The binder covers a stretch of β-strands and an adjoining loop on a DUF504 domain-containing protein from Pyrodictiaceae, a surface where hydrophobic side chains lie among charged ones. Nothing here was measured: every structure and every effect is a computational prediction.

The target, possibly one domain of the full protein, has this sequence: MCTRVIVGRKRGVIEEQLRRIIYGNKCLNCTILVVDRARTVGYREIPASVIVKVTQSYLVLKDGTIIPLHRILCIKDERGNIIWKR

The binder is an antibody Fv that starts as: VH: QVQLVQSGAEVKKPGSSVKVSCKASGGTSKFPVDSWVRQAPGQGLEWMGGILFVLGIANYAQKFQGRVTITADESTSTAYMELSSLRSEDTAVYYCARHLAIKRGGIIYITLALGIWGQGTTVTVSS VL: QSALTQPASVSASPGQSITISCTGTSSDVGDLDYASWYQQHPGKAPKLLIFDVSNRPSGVSHRFSGSKSGNTASLTISGLQAEDEADYYCASPDEDDKLVFGTGTKVTVL

Folding the sequences together gives this model.
Amino acid sequence: MCTRVIVGRKRGVIEEQLRRIIYGNKCLNCTILVVDRARTVGYREIPASVIVKVTQSYLVLKDGTIIPLHRILCIKDERGNIIWKR
Amino acid sequence: QVQLVQSGAEVKKPGSSVKVSCKASGGTSKFPVDSWVRQAPGQGLEWMGGILFVLGIANYAQKFQGRVTITADESTSTAYMELSSLRSEDTAVYYCARHLAIKRGGIIYITLALGIWGQGTTVTVSS
Amino acid sequence: QSALTQPASVSASPGQSITISCTGTSSDVGDLDYASWYQQHPGKAPKLLIFDVSNRPSGVSHRFSGSKSGNTASLTISGLQAEDEADYYCASPDEDDKLVFGTGTKVTVL
């Protein structure tokens, strides 16, 4: 039930978007919506500012938390525009 | 500070449909999640379903599967619940409610608890 | 239909404490680690009192507390006041994040 490509982006491009946000400073105030890892449904809003590392499989938060990329549902900028959507 | 304002009371005949709206104001939730809950006269609370606005993904109680449709319009901050094939036992007050979000360690957790409730919409089904 | 079981009514005098139970009636009925509690006065919408078993949202009196033991969640109202006379509901999500409400408890202040 996760989304399909909406804005012409293919599945699997999320790492590229995250790298642009985190390493390219393209959206310092972006917010990333993820499925809560402790539950199959439930959500977390993760500000881009707490992400310190992006790999091909996961992202790492300042507190050491690991979030697999497949749990990311949507990224919005500070104005509410959708940057990426599953 | 979010407020949920629902559409007005409705009187309906059996077999028809009703669509109740729920407009959010005052809040700045980036990823709203709303639920619909009903309460028949003198009865308890009954969860009907919920929706994640950004993806349009709705989750329905089994009892209402096939009769209820929950939608959302992010641009107007409005959720809708439509119940079809109405029966007299569908007479109830229908509530929308915003899921509670809590901030912990810079991260916002959108919980399954219902933090803010609309005022309710009375739907009466009679012949 | 699955429901969480609550006593139909509880009564006590002002100043006393009461506890309302909320028990799963079958396996997979509600995950009580995420139990929430709601207060409803007549003619009014419900109000969230407790989420995630024991947490109070901002603005909720410290007289309300929640706990869990085994397959039972509990709401305790200490220092009972006339305004506490209302209906109380527990709720928890099932494994598919569908909310299940309890049967409701009418609290009467004597």
């Amino acid at each position: 039930m996760c989304t399909r490509v909406i804005v012409g982006r293919k599945r699997g491009v999320i790492e590229e978007q995250l790298r642009r946000i985190i390493y390219g400073n393209k959206c310092l105030n972006c917010t990333i919506l993820v499925v809560d890892r402790a539950r199959t449904v439930g959500y977390r809003e993760i500000p881009a500012s707490v992400i310190v590392k992006v790999t091909q499989s996961y992202l790492v938060l300042k507190d050491g938390t690991i979030i697999p990329l497949h749990r990311i549902l949507c990224i919005k900028d500070e104005r509410g525009n959708i940057i990426w959507k599953r | 500070q979010v407020q949920l304002v629902q559409s007005g009371a409705e009187v309906k005949k059996p077999g028809s449909s009703v669509k109740v709206s729920c407009k959010a104001s005052g809040g700045t939730s980036k990823f709203p999640v709303d639920s619909w809950v009903r309460q028949a006269p003198g009865q308890g609370l009954e969860w009907m379903g919920g929706i994640l606005f950004v993806l349009g993904i709705a989750n329905y109680a089994q009892k209402f599967q096939g009769r209820v449709t929950i939608t959302a319009d992010e641009s107007t901050s409005t959720a809708y619940m439509e119940l079809s094939s109405l029966r007299s036992e569908d007479t109830a007050v229908y509530y929308c409610a915003r899921h509670l979000a809590i901030k912990r360690g810079g991260i916002i957790y959108i919980t399954l608890a219902l933090g803010i409730w609309g005022q309710g919409t009375t739907v009466t089904v009679s012949s | 239909q699955s429901a969480l079981t609550q006593p139909a009514s509880v009564s006590a005098s002002p100043g006393q404490s009461i506890t309302i139970s909320c028990t799963g009636t079958s396996s997979d009925v509600g995950d009580l680690d995420y139990a929430s509690w709601y207060q409803q006065h007549p003619g009014k919408a419900p109000k969230l009192l407790i989420f995630d078993v024991s947490n109070r949202p901002s603005g909720v009196s410290h007289r309300f507390s929640g706990s869990k033991s085994g397959n039972t969640a509990s709401l305790t109202i200490s220092g009972l006041q006339a305004e506490d006379e209302a209906d109380y509901y527990c709720a928890s999500p099932d494994e598919d994040d569908k909310l299940v409400f309890g049967t409701g408890t009418k609290v009467t202040v004597l």

Binder residues carry H: for the heavy chain or L: for the light chain, and residues without a prefix belong to the target. Numbering is sequential along each chain and follows no antibody scheme. Each variant is made from the baseline, the best design so far, and compared with it.

What happens when H:p.Val33Pro puts a proline into CDR-H1? The modelled interaction gets much weaker, and the baseline stands. H:Val33 rests against Tyr43, whereas the variant cannot be placed on the target with confidence. Proline lacks a backbone NH and restricts the chain's angles, so it may distort the support for this loop.

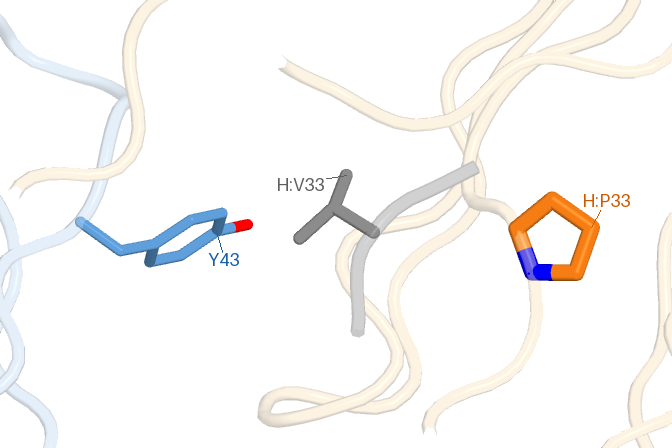
H:p.Val33Pro is overlaid on the baseline pose beside Tyr43, with the old side chain gray, the new one orange and target residues blue. Throughout, dashed lines are the polar contacts of just the one model drawn; the discussion ignores those that don't recur across predictions.

How does the design fare with H:p.Phe31Pro/H:p.Gly106Ile/L:p.Asp97Asn? The combination is expected to hurt badly and is dropped. In the baseline, H:Phe31 of CDR-H1 nestles among Thr31, Leu33, Glu45, Cys74 and Lys76, while H:Gly106 of CDR-H3 grazes Pro47 and L:Asp97 of CDR-L3 meets Val41. No reliable arrangement emerges for the variant. Losing the well-surrounded aromatic ring is a plausible cause, but the three substitutions cannot be judged separately.

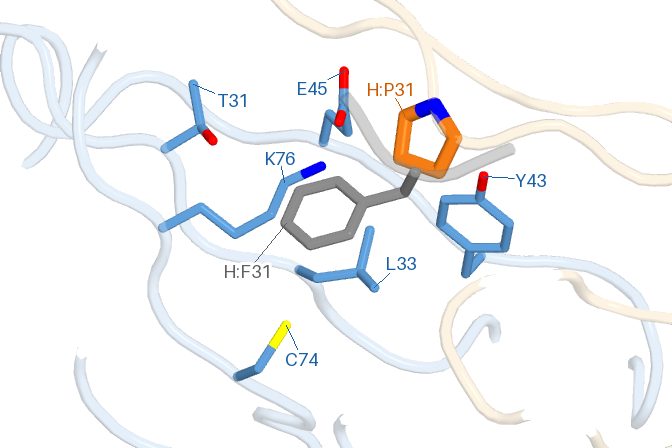
H:p.Phe31Pro is shown with Thr31, Leu33, Tyr43, Glu45, Cys74 and Lys76.

Does a negative charge in CDR-L1, from L:p.Tyr34Glu, make a difference? The modelled interaction stays about the same, so tyrosine remains. L:Tyr34 lies against Arg39 in the target's loop, and glutamate keeps that contact while adding a salt bridge. Charged groups must shed water to pair up, a cost that may cancel the attraction here.

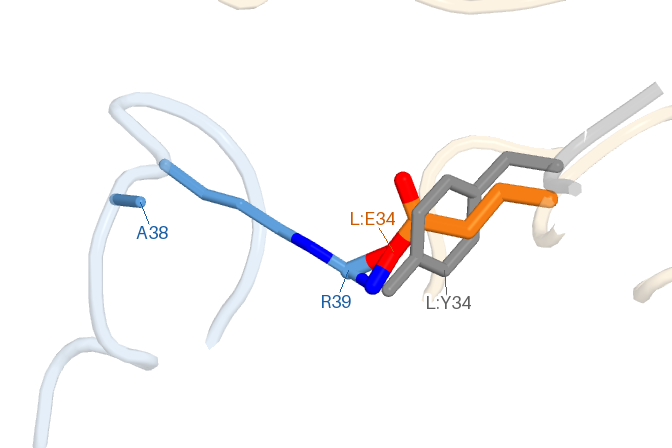
L:p.Tyr34Glu appears beside Ala38 and Arg39.

What do the larger aromatic side chains of H:p.Phe31Trp/L:p.Asp97Phe bring? They leave the modelled interaction far weaker, and neither is kept. The variant has no dependable pose in which to follow the old contacts of H:Phe31 around Leu33 and Cys74, or of L:Asp97 with Val41. Tryptophan may be too bulky for the space that phenylalanine fills, though the light-chain substitution could also be responsible.

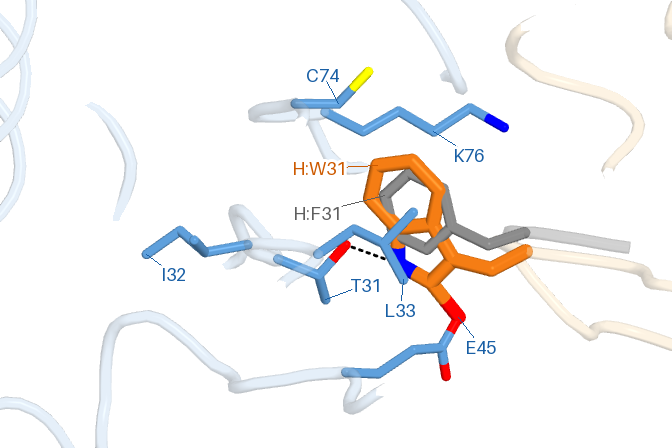
H:p.Phe31Trp is drawn among Thr31, Ile32, Leu33, Glu45, Cys74 and Lys76.

What if all three heavy-chain CDRs change, through H:p.Lys30Phe/H:p.Ile57Arg/H:p.Ile108Lys? This is expected to hurt greatly, and the starting design remains the baseline. There, H:Lys30 hydrogen-bonds to Thr31 and, through its backbone, to Lys76. H:Ile108 lies along Glu45, and H:Ile57 has no lasting contact. Phenylalanine cannot replace lysine's polar tip, which might matter, but the variant's position on the target is too uncertain to single out a cause.

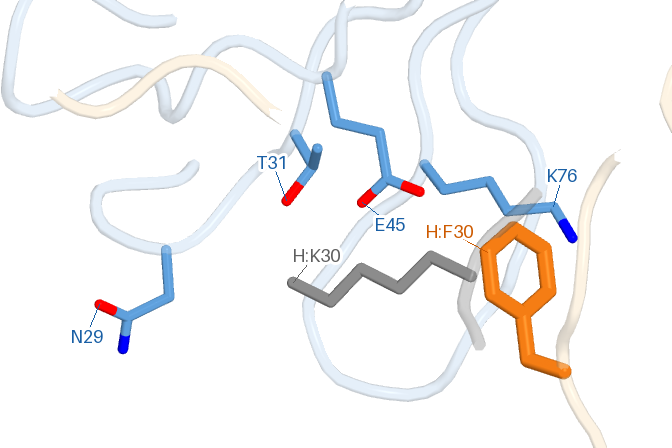
H:p.Lys30Phe is overlaid on the baseline pose near Asn29, Thr31, Glu45 and Lys76.

How does CDR-H3 respond to H:p.Tyr109Gln? The modelled interaction gets stronger, and this variant becomes the baseline. H:Tyr109 leans on Arg44, whereas glutamine forms a hydrogen bond to Asp36. A flexible amide that can donate to a carboxylate seems to suit this charged patch better than an aromatic ring does.

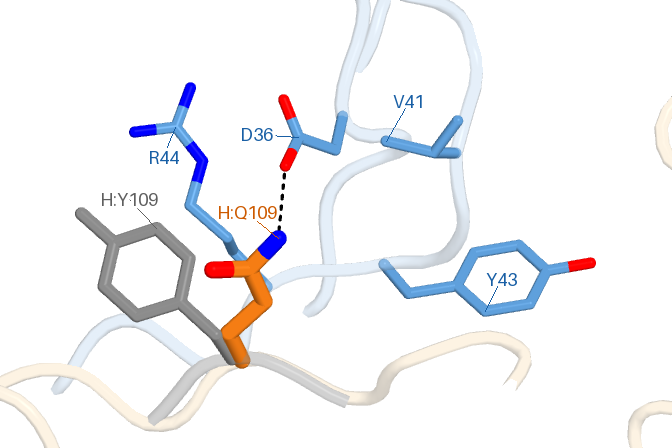
H:p.Tyr109Gln is shown with Asp36, Val41, Tyr43 and Arg44.

And what of its neighbour, with H:p.Ile108Phe? That substitution is expected to hurt, so isoleucine stays. Both residues make a backbone-to-backbone hydrogen bond with Glu45 and press against it, and the variant even adds a contact between H:Val54 and Lys76. The contacts do not explain the loss. One possibility is that β-branched isoleucine better favors the extended backbone needed to pair with a strand.

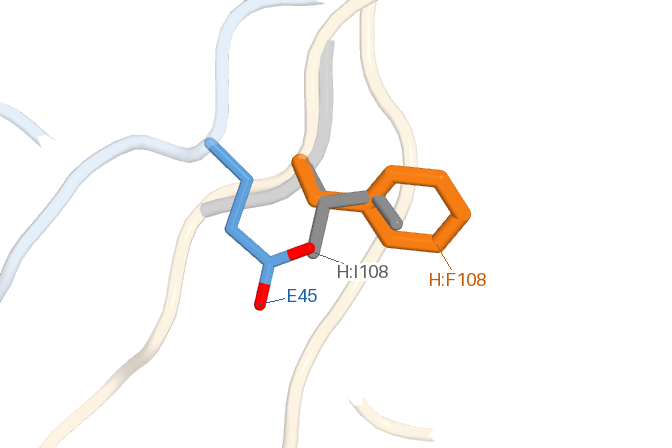
H:p.Ile108Phe appears next to Glu45.

Where does the pair H:p.Gly106Glu/L:p.Glu95Ser lead? It is expected to help, and both substitutions enter the baseline. H:Gly106 only brushes Pro47, while glutamate reaches the helical residue Val50. Position L:95 in CDR-L3 makes no persistent contact before or after. The added packing might contribute, as might an indirect effect of the light-chain change, and this variant cannot distinguish them.

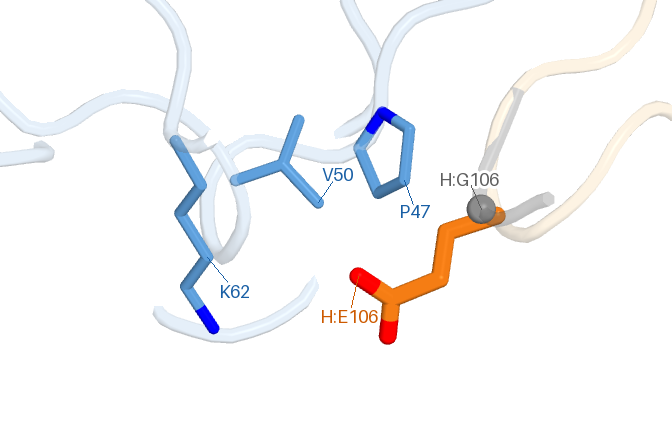
H:p.Gly106Glu is drawn with Pro47, Val50 and Lys62.

What follows from H:p.Ile107Thr/H:p.Leu112Asp/L:p.Asp94Leu? The modelled interaction grows stronger, and all three are carried forward. In CDR-H3, H:Ile107 simply touches Arg44, while threonine also hydrogen-bonds to it and contacts Ile46. H:Asp112 keeps leucine's contact with Val41 and adds a hydrogen bond to that residue's backbone and a salt bridge with Arg39. L:Leu94 just skims Thr40, where aspartate had no steady partner.

Nearby, H:Arg104 gains a salt bridge with Asp36 and settles against Arg44, despite their like charges. A better polar match between CDR-H3 and the target is a reasonable explanation, although the credit belongs to the set.

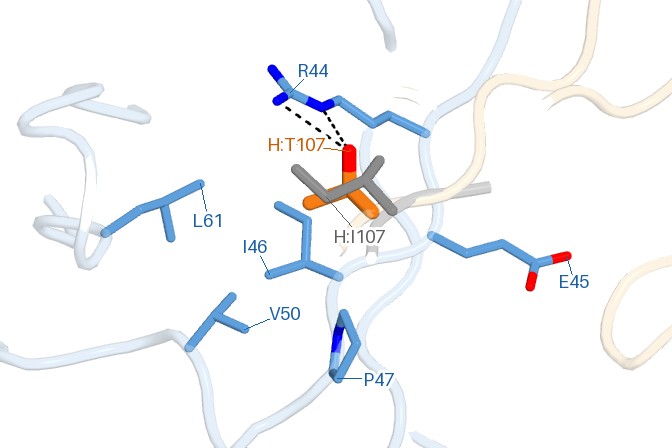
H:p.Ile107Thr is shown with Arg44, Glu45, Ile46, Pro47, Val50 and Leu61.

What does shortening a CDR-H3 side chain with H:p.Ile110Ala do? It weakens the modelled interaction and is not adopted. Alanine preserves the backbone pairing and packing with Tyr43, but loses isoleucine's contact with Glu45. This suggests that the side chain's bulk adds something beyond the main-chain hydrogen bond.

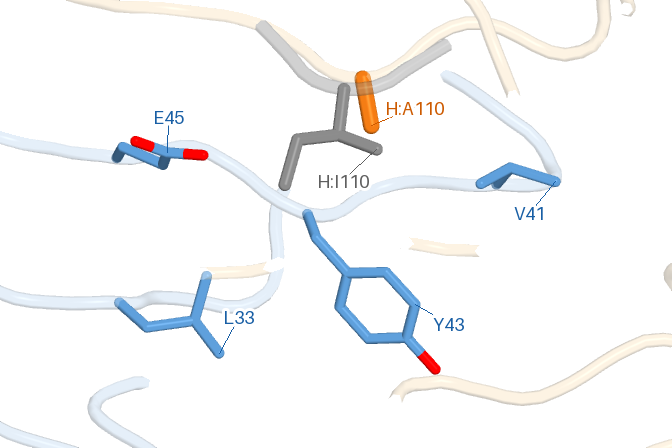
H:p.Ile110Ala appears with Leu33, Val41, Tyr43 and Glu45.

How does an acid near Arg44 fare, as in H:p.Thr107Asp? It is expected to hurt, and the baseline keeps threonine. Aspartate forms a salt bridge with Arg44 but gives up the packing against Arg44 and Ile46. H:Arg104 also loses its contacts with Asp36 and Arg44. Those losses appear to outweigh the new ion pair, the separation of the two arginines and a new hydrogen bond from the L:Leu94 backbone to Thr40.

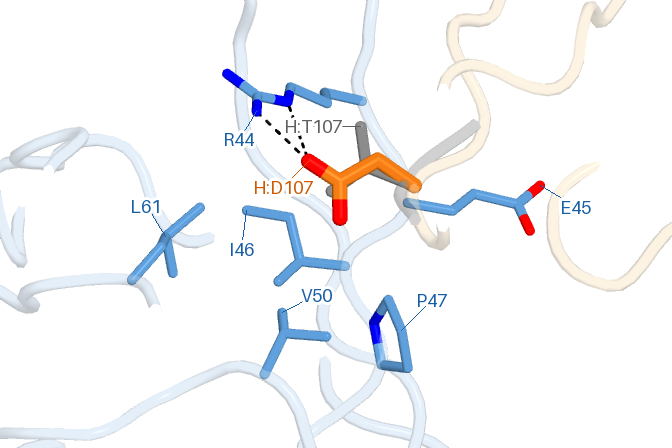
H:p.Thr107Asp is drawn beside Arg44, Glu45, Ile46, Pro47, Val50 and Leu61.

What comes of reworking CDR-H3 with H:p.Thr107Arg/H:p.Gln109Ile/H:p.Asp112Trp? The modelled interaction becomes far weaker, leaving the baseline unchanged. H:Arg107 contacts Ile46 and Leu61 and pairs with Asp63, but threonine's hydrogen bond to Arg44 is gone. H:Ile109 touches Arg44 in place of bonding to Asp36. H:Trp112 still meets Val41, without aspartate's salt bridge or hydrogen bond, and H:Arg104 lets go of Asp36 and Arg44. Together, the substitutions probably dismantle more of the polar network than they replace.

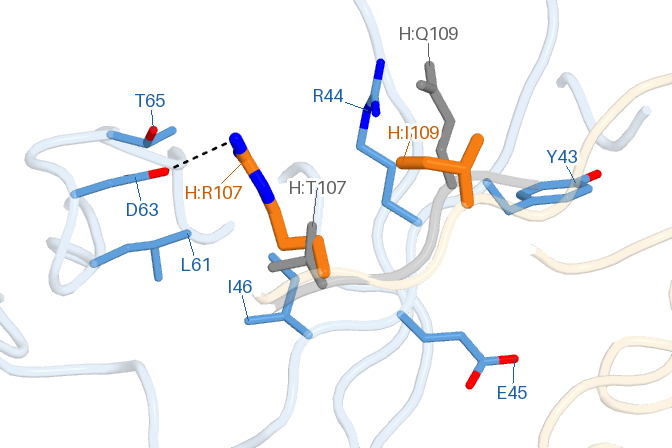
H:p.Thr107Arg/H:p.Gln109Ile is shown with Tyr43, Arg44, Glu45, Ile46, Leu61, Asp63 and Thr65.

Does an amide in CDR-L1, from L:p.Tyr34Gln, shift the balance? It is expected to make little difference and is not retained. In this baseline, L:Tyr34 lies on Arg39 and hydrogen-bonds to the Ala38 backbone. Glutamine instead touches Arg37 and bonds to Thr40 and the Arg39 backbone. L:Asp28 and L:Asp97 gain hydrogen bonds to the same loop, while H:Leu55 loses Leu73. Extra hydrogen bonds evidently need not improve a prediction, perhaps because they replace bonds to water.

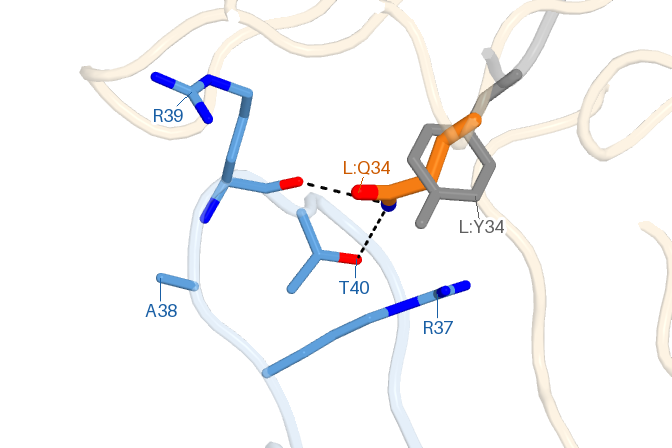
L:p.Tyr34Gln appears alongside Arg37, Ala38, Arg39 and Thr40.

What happens when H:p.Glu106Gly restores the original glycine? The modelled interaction is essentially unchanged, and the baseline keeps glutamate. Packing against Val50 gives way to glancing contacts with Pro47 and Val50, while H:Thr107 picks up Pro47. Glutamate therefore looks dispensable in this setting. The earlier gain may have come from L:p.Glu95Ser, or later substitutions may have made the Val50 contact redundant.

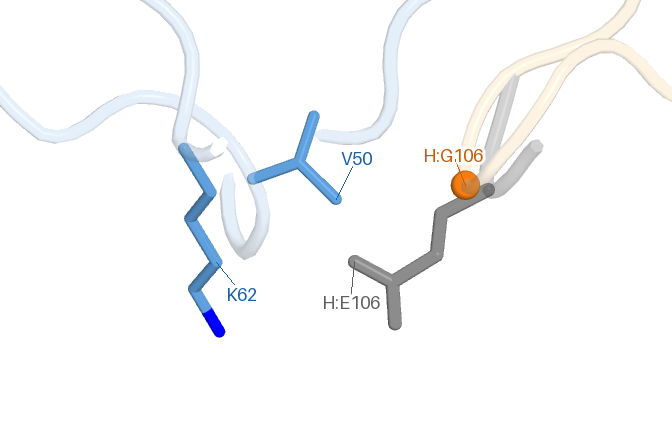
H:p.Glu106Gly is drawn with Val50 and Lys62.

How do the second CDRs of both chains take H:p.Leu52His/L:p.Asp52Ala? The pair is expected to hurt severely and is set aside. H:Leu52 sits against Leu33 and Tyr43, whereas histidine touches and hydrogen-bonds to Tyr43 but leaves Leu33. Alanine removes the salt bridge between L:Asp52 and Arg39.

Other contacts shift too: H:Ser29 and the H:Phe31 backbone gain hydrogen bonds to Glu45, H:Leu55 trades Lys85 for Leu33, and H:Val54 loses Cys74. The disturbed hydrophobic packing, the missing charge pair or both could account for the result.

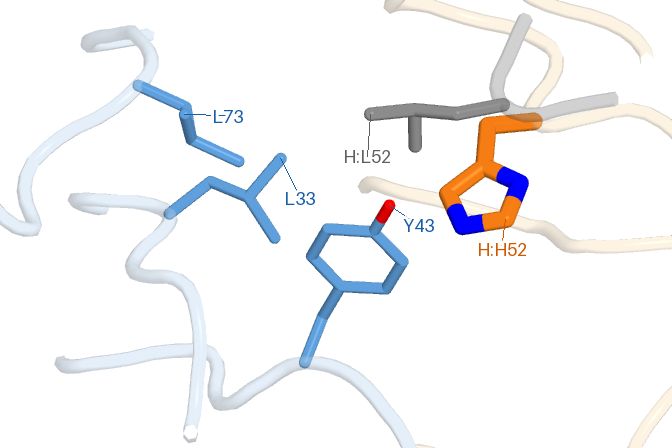
H:p.Leu52His is shown with Leu33, Tyr43 and Leu73.

What is the effect of H:p.Phe31Arg/H:p.Gln109Phe/L:p.Leu94Ile? The modelled interaction gets much weaker, and the baseline holds. The substitutions remove the ring lodged by Leu33 and Cys74, replace the amide that bonds to Asp36, and alter a residue that scarcely reaches Thr40. No trustworthy complex is predicted, so the new contacts are unknown. Arginine may fit poorly in a partly hydrophobic site beside Lys76, and phenylalanine cannot make glutamine's hydrogen bond.

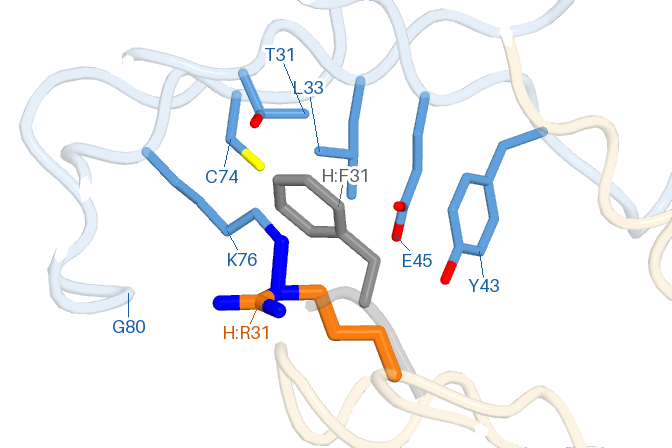
H:p.Phe31Arg appears among Thr31, Leu33, Tyr43, Glu45, Cys74, Lys76 and Gly80.

The best design overall carries H:p.Gly106Glu/H:p.Ile107Thr/H:p.Tyr109Gln/H:p.Leu112Asp/L:p.Asp94Leu/L:p.Glu95Ser. Its modelled interaction is far stronger than that of the starting design, and its interface is predicted with confidence.

Its sequence is: VH: QVQLVQSGAEVKKPGSSVKVSCKASGGTSKFPVDSWVRQAPGQGLEWMGGILFVLGIANYAQKFQGRVTITADESTSTAYMELSSLRSEDTAVYYCARHLAIKRGETIQITDALGIWGQGTTVTVSS VL: QSALTQPASVSASPGQSITISCTGTSSDVGDLDYASWYQQHPGKAPKLLIFDVSNRPSGVSHRFSGSKSGNTASLTISGLQAEDEADYYCASPLSDDKLVFGTGTKVTVL

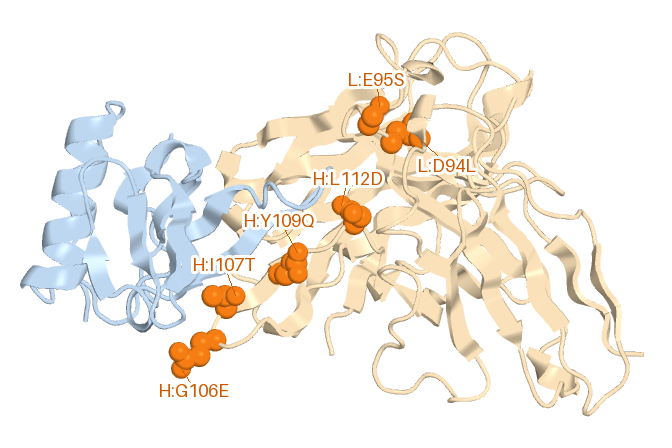
The whole final complex shows the target in pale blue and the binder in pale orange, with side chains that differ from the start as orange spheres.

Against this target, the predictions favor hydrophobic side chains over the strand surface around Leu33, Tyr43 and Cys74. H:Phe31, H:Val33 and H:Leu52 supply them, flanked by H:Val54 and H:Leu55. Every variant that replaces one of the first three fares far worse, although only H:Val33 is changed alone. Where CDR-H3 pairs its backbone with Glu45 and Tyr43, isoleucine is preferred to phenylalanine at H:108 and to alanine at H:110.

Around Asp36, Arg39 and Arg44, the predictions favor polar partners: glutamine at H:109, and at H:107 a threonine that both packs and hydrogen-bonds. H:Arg104 pairs with Asp36, and H:Asp112 and L:Asp52 with Arg39, though none of these is tested in isolation. There is more freedom at L:34 and H:106.

The predictions argue against proline in CDR-H1, against filling the polar CDR-H3 positions with hydrophobic bulk, and against gaining a salt bridge at the expense of existing packing and neighbouring bonds.